Interviewer: The target is a virulence factor domain-containing protein from Alcaligenaceae, with this sequence: MMYTITLQDPPSDTPERARSDAEHRFQRTLERALGGPENVIAAYRAWQTAEETSEAEMSDEDMAMAKKWFAAASRARNDGLRDLGETEAWFEVRLAK

The starting nanobody, numbered sequentially like the target, is: EVQLVESGGGLVQPGGSLRLSCAASRFFVAYVRLYWVRQAPGKGLEWVSEISADSNSTKYPDSVKGRFTISRDNAKNTLYLQMNSLRPEDTAVYYCAARAWDIESDSDSPTLYRGQGTLVTVSS

Designer: Every structure and binding effect here is inferred by computation rather than observed.

Interviewer: The first design is F28E+S105E. Binder F28, in CDR1, rests against target R77, and S105, in CDR3, makes a backbone hydrogen bond to target K67. What is the expected binding outcome?

Designer: Probably diminished binding. E105 keeps the backbone bond, and E28 gains a salt bridge to target R77 and a hydrogen bond to N78. Packing on target W90 and D9 disappears, however, which may outweigh those gains.

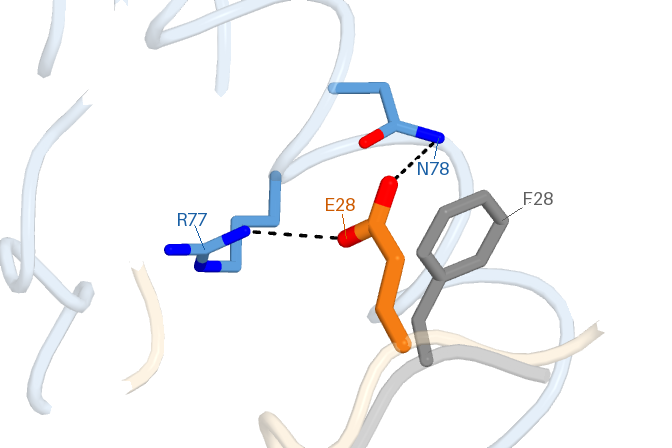
F28E beside target R77 and N78, with the old side chain gray, the new one orange and target residues blue. Dashes in these pictures mark polar contacts in a single prediction; the text follows the consensus of the predictions, so the two can differ.

Interviewer: In CDR3, S107 bonds through its backbone to target K67, and P110 lies against target E55. Could S107G+P110H cost the binder some grip?

Designer: Yes, the predicted grip loosens greatly, and no reliable pose emerges. Adding glycine while removing proline may leave the loop too flexible.

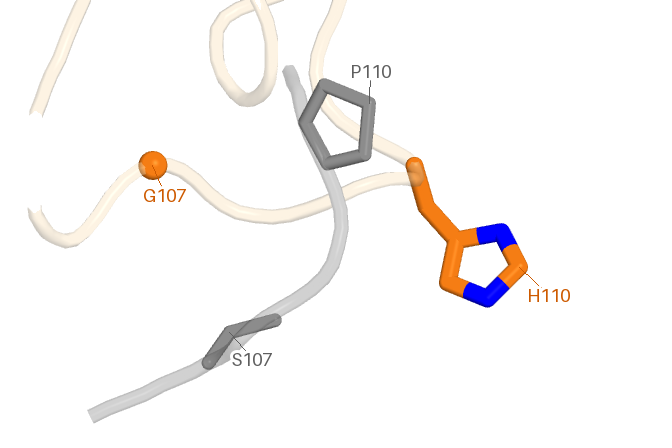
S107G+P110H, with the old binder overlaid on the new pose.

Interviewer: Suppose someone swaps in F28D+Y31E. F28 touches target R77, while Y31, also in CDR1, contacts target W69 and bonds to the backbone of F91. Is that an upgrade?

Designer: No, a large predicted downgrade, with no dependable placement on the target. Trading two aromatic rings for acids probably removes too much packing surface.

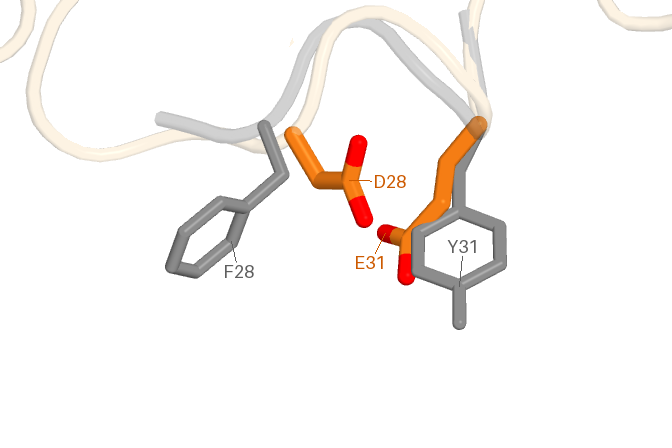
F28D+Y31E, with the old binder overlaid on the new pose.

Interviewer: D54, in CDR2, has no steady partner, and D108, in CDR3, touches target M63 and A64. Predict the consequence of D54S+D108N for target engagement.

Designer: Probably stronger engagement, so this becomes the parent sequence. S54 nestles against target W47 and hydrogen-bonds to E52, while N108 keeps the old contacts. Shedding two negative charges plausibly suits this acidic part of the target.

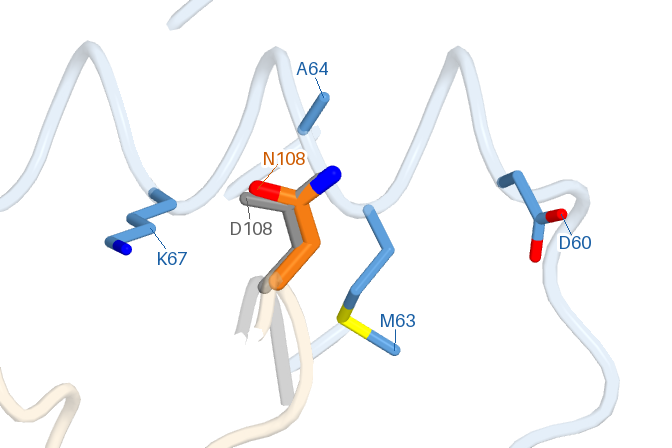
D108N with target D60, M63, A64 and K67.

Interviewer: Y31 now contacts target W47, W69, F70 and F91, and R33, in CDR1, grips target E51. What do you expect from Y31E+R33H?

Designer: Probably unchanged binding, so the parent sequence stays. E31 retains only the backbone bond to target W47, while H33 adds a hydrogen bond to target E51, perhaps offsetting the lost packing.

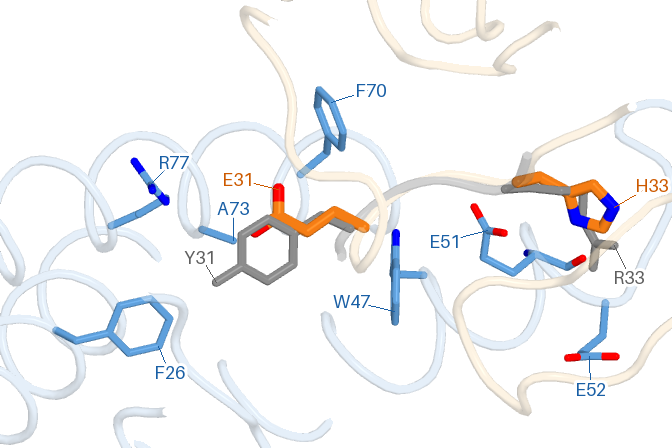
Y31E+R33H with target W47, E51 and F70.

Interviewer: N108 sits against target M63 and A64, and its neighbour S109 just grazes M63. Could N108F+S109F weaken the hold?

Designer: Yes, the modelled hold weakens sharply, and the pose becomes uncertain. Two adjacent bulky rings may be more than CDR3 can fit against this helix.

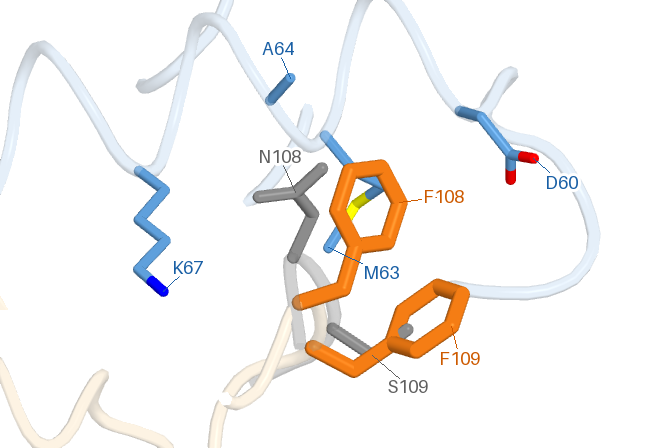
N108F+S109F with target D60, M63, A64 and K67.

Interviewer: Y31I+R33F replaces the tyrosine on target W69 and F70 and the arginine on target E51. Would that be an upgrade?

Designer: No, a steep predicted downgrade, without a trustworthy pose. Since Y31E+R33H is tolerated, position 33 may need a polar side chain, though the branched isoleucine could also be responsible.

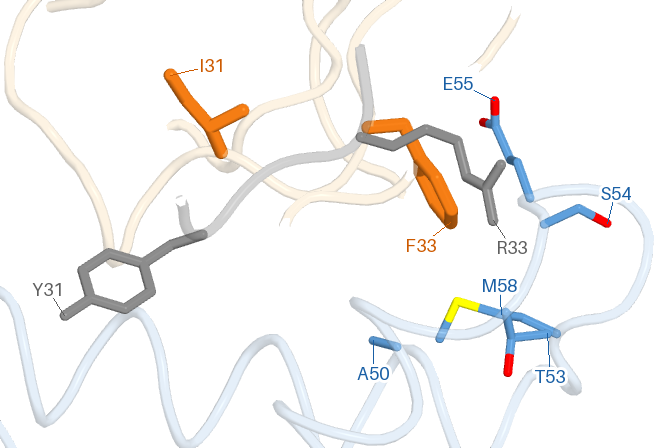
Y31I+R33F near target A50, T53 and E55, with the old binder overlaid on the new pose.

Interviewer: Y31L+S54T changes that tyrosine again, plus the serine at target W47 and E52. What is your prediction for engagement?

Designer: Probably no change, and neither edit is kept. L31 meets target F70, A73 and S74, and T54 adds contact with target Q48 and E51. Lost packing on target W90 and D9 may cancel any benefit.

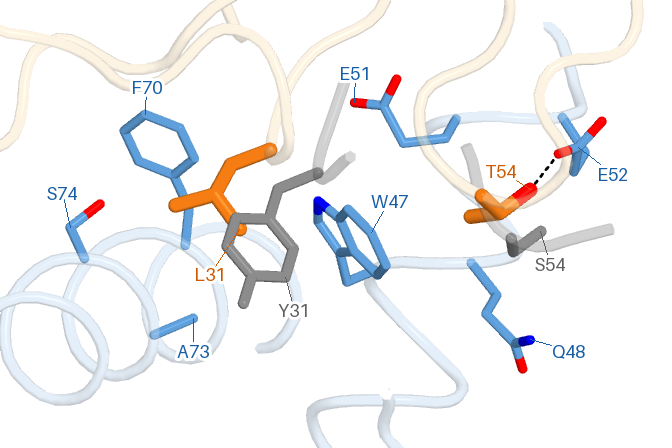
Y31L+S54T with target W47, Q48, E52, F70 and A73.

Interviewer: V32, in CDR1, touches target F70. W101, in CDR3, sits among target W47, A50, M63, A66, K67 and F70. What outcome is expected for V32I+W101Y?

Designer: Probably much diminished binding. I32 still reaches target F70, but Y101 loses W47, A50 and M63, and binder R33 drops a backbone bond to target E51. Tyrosine seems too small for this pocket, although its effect isn't isolated.

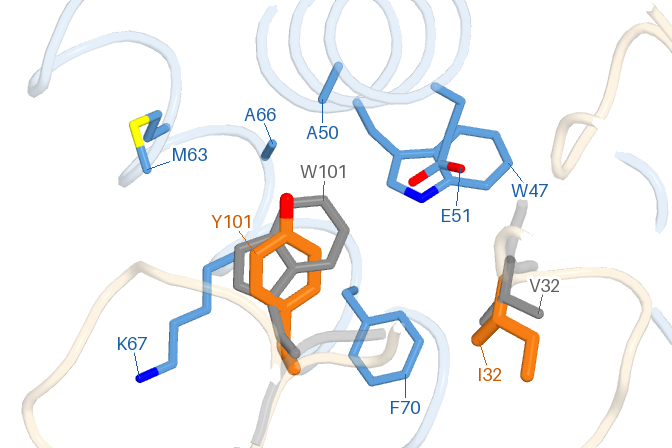
V32I+W101Y with target W47, A50, M63, K67 and F70.

Interviewer: A30, in CDR1, leans on target W90, and A100, in CDR3, on target F70. Could A30G+A100V cost some grip?

Designer: No, the predicted grip tightens, and both edits join the parent sequence. V100 stays on target F70, while G30 only brushes W47. Binder F28 now reaches target W90, and binder Y31 reaches target A73. Better nonpolar packing may outweigh two lost hydrogen bonds to the target's backbone.

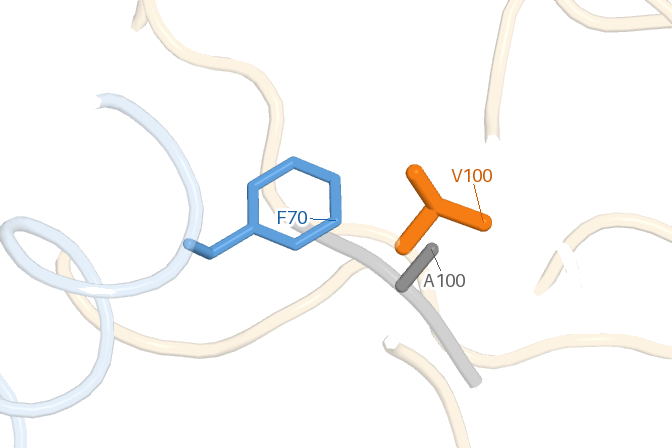
A100V with target F70.

Interviewer: Suppose F28V+S107Q goes in, where F28 spans target R77 and W90 and S107 bonds to target K67. Is that a step up?

Designer: No, a predicted step down. Q107 preserves the backbone bond, but V28 loses target W90 and hardly reaches R77. Valine is probably too short to bridge them.

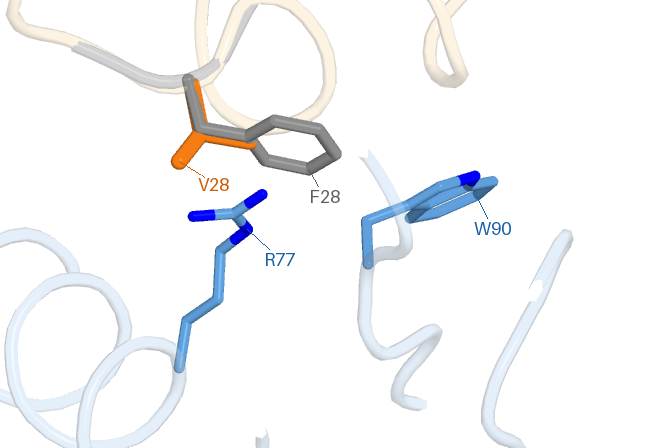
F28V with target R77 and W90.

Interviewer: S55, in CDR2, skims target E52, and N108 contacts target M63 and A64. Predict how S55D+N108L affects engagement.

Designer: Probably stronger engagement, making this the parent sequence. L108 keeps both contacts and adds target D60, which may help. D55 puts a negative charge near target E52, so its contacts explain no gain.

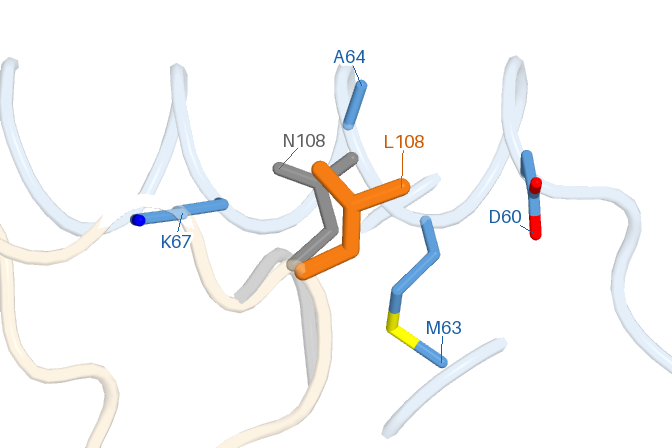
N108L with target D60, M63, A64 and K67.

Interviewer: F28E+Y31L replaces the ring on target R77 and W90 and the ring on target W69, F70 and A73. What should happen to binding?

Designer: It probably falls a long way. E28 forms a salt bridge with target R77 but loses W90, and L31 gives up target W69. Salt bridges from binder K76 and R99 to target E88 and E55 also vanish. Leucine at 31 is tolerated alongside S54T, so suspicion falls mainly on E28.

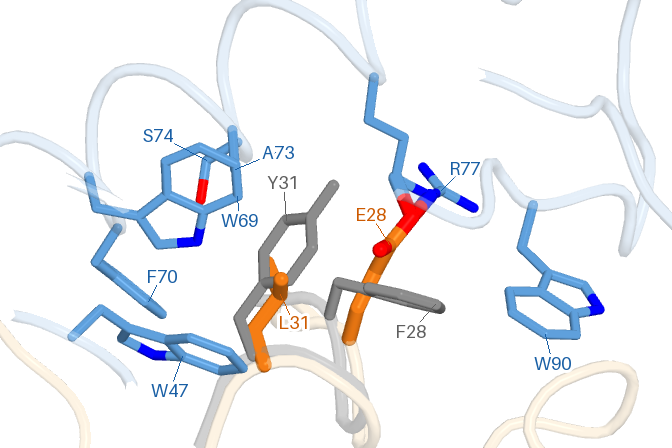
F28E+Y31L with target W69, F70, A73, R77 and W90.

Interviewer: In CDR3, R99 forms a salt bridge with target E55, and L108 covers target D60, M63 and A64. Could R99I+L108I loosen the grip?

Designer: Yes, the computed grip loosens. I108 keeps the same partners, but I99 finds no stable one, and binder P110 slips off target E55. Losing the charge pair is the likelier cause.

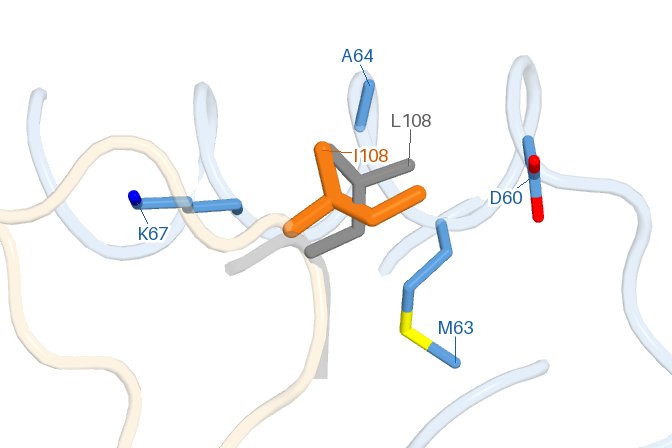
L108I with target D60, M63, A64 and K67.

Interviewer: Binder S54 touches target W47 and Q48 and bonds to E52, while W101 fills the pocket between target W47 and F70. Would S54Y+W101Q be an upgrade?

Designer: No, a major predicted downgrade. Q101 holds only target K67 and F70, and Y54 loses target W47 and the bond to E52. An underfilled pocket is a likely reason, though either edit could hurt.

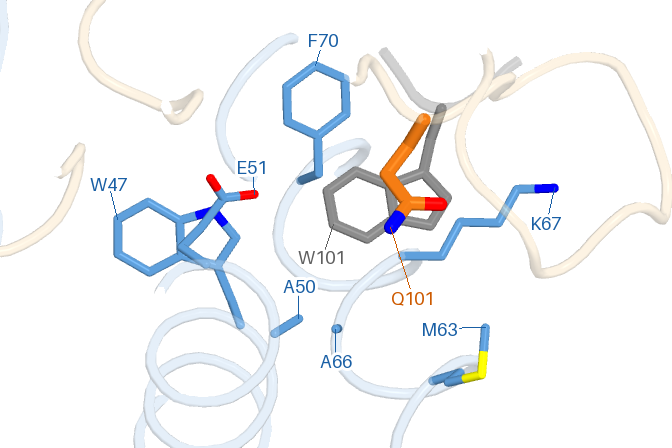
W101Q with target W47, A50, M63, A66, K67 and F70.

Interviewer: Y31 lies against target W69, F70 and A73, also bonding to the A73 backbone, and L108 touches target D60, M63 and A64. Predict the consequence of Y31F+L108N.

Designer: Probably stronger engagement, and the parent sequence takes both edits. F31 settles against target F70, A73, S74 and R77, keeping its backbone bond to W47. Without the hydroxyl, the ring may fit the helix better. N108 gives up target D60, suggesting that contact is dispensable.

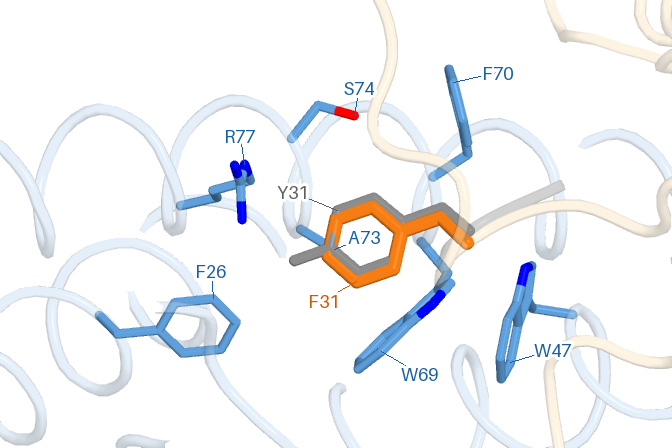
Y31F with target W47, F70, A73, S74 and R77.

Interviewer: F28E+W101D puts acids in place of the ring on target R77 and W90 and the tryptophan between target W47 and F70. What is the expected outcome?

Designer: Probably severely diminished binding, with no credible pose. Burying a charge in a mostly nonpolar pocket should be costly, and F28E may add to the damage.

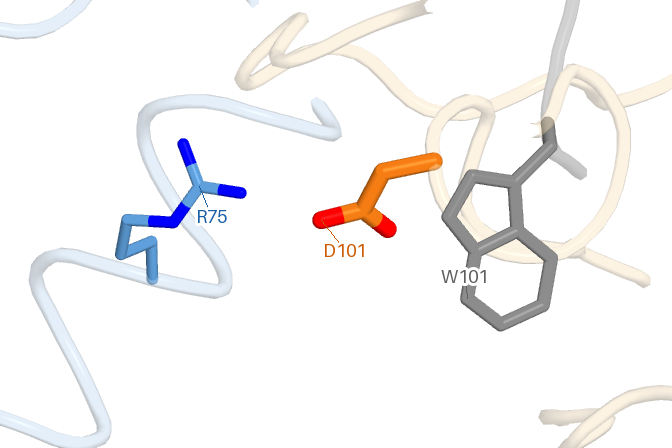
W101D near target R75, with the old binder overlaid on the new pose.

Interviewer: V32 rests on target F70, and binder S52, in CDR2, lightly touches target E51 and E52. Could V32Y+S52K cost some grip?

Designer: Yes, much of the predicted grip goes, and the binder's placement is unresolved. Lysine might seem suited to those acids, but two larger side chains may crowd the interface.

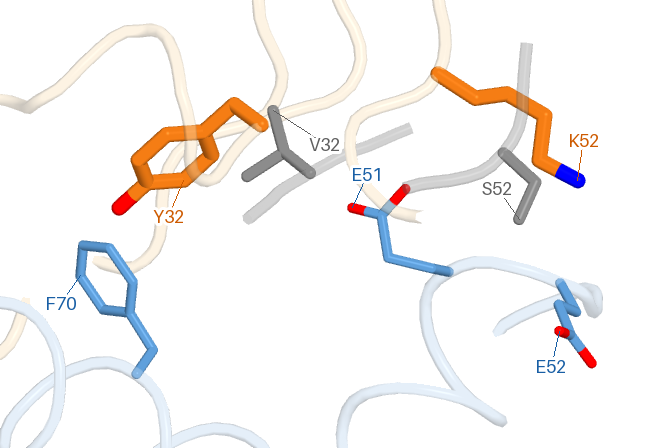
V32Y+S52K with target E51, E52 and F70.

Interviewer: Suppose someone swaps in S107R+S109T, where S107 bonds to target K67 and S109 grazes target M63. Is that an upgrade?

Designer: No, it is predicted to be more of a wash, so the parent sequence stands. R107 keeps the bond, and T109 merely brushes target E55 and M63. A bond made through the backbone can probably tolerate this change of side chain.

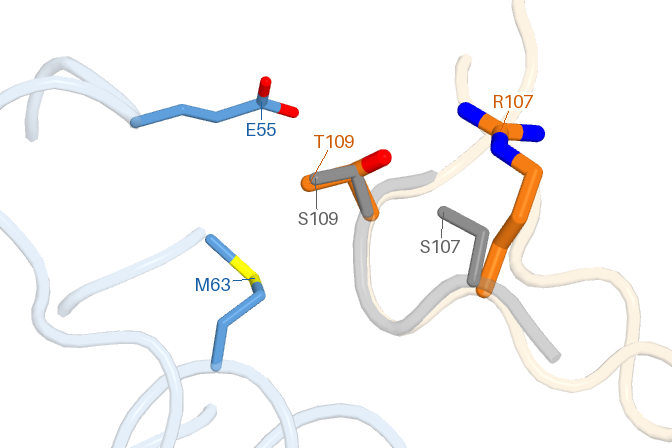
S107R+S109T with target E55 and M63.

Interviewer: Which design ranks highest overall?

Designer: The one carrying A30G+Y31F+D54S+S55D+A100V+D108N. It has a confidently modelled interface and is predicted to bind far better than the start. Its sequence is: EVQLVESGGGLVQPGGSLRLSCAASRFFVGFVRLYWVRQAPGKGLEWVSEISASDNSTKYPDSVKGRFTISRDNAKNTLYLQMNSLRPEDTAVYYCAARVWDIESDSNSPTLYRGQGTLVTVSS

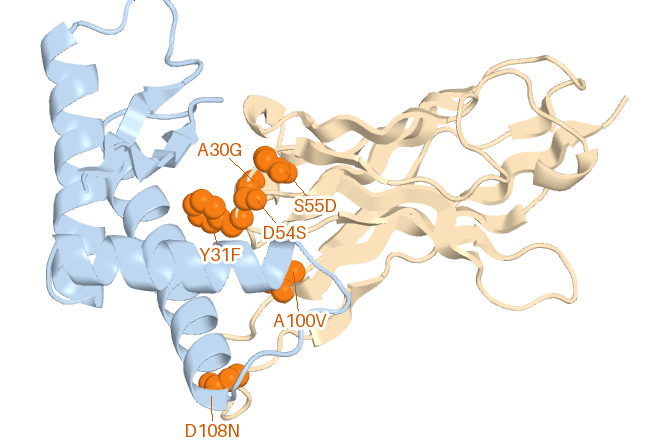
The final complex, with the target pale blue, the binder pale orange and side chains that differ from the start as orange spheres.

Interviewer: What does this target want from a binder?

Designer: The edits come in pairs, so individual roles are inferences, but the predictions favor an aromatic core. Binder W101 fills the pocket between target W47 and F70, binder F28 bridges target R77 and W90, and binder F31, at a more tolerant position, lies along the helix. Valines at binder 32 and 100 add compact packing on target F70.

Around that core, they favor arginine or histidine at binder 33 for target E51, serine or threonine at 54 for target E52, and a CDR3 backbone placed to bond with target K67. Asparagine or leucine suits binder 108, and R99 seems worth keeping, although its salt bridge is absent from the final model.

They disfavor shrinking or charging binder F28 and W101, adding bulk at 32 and 52 or at 108 and 109 together, and pairing glycine at 107 with the loss of P110.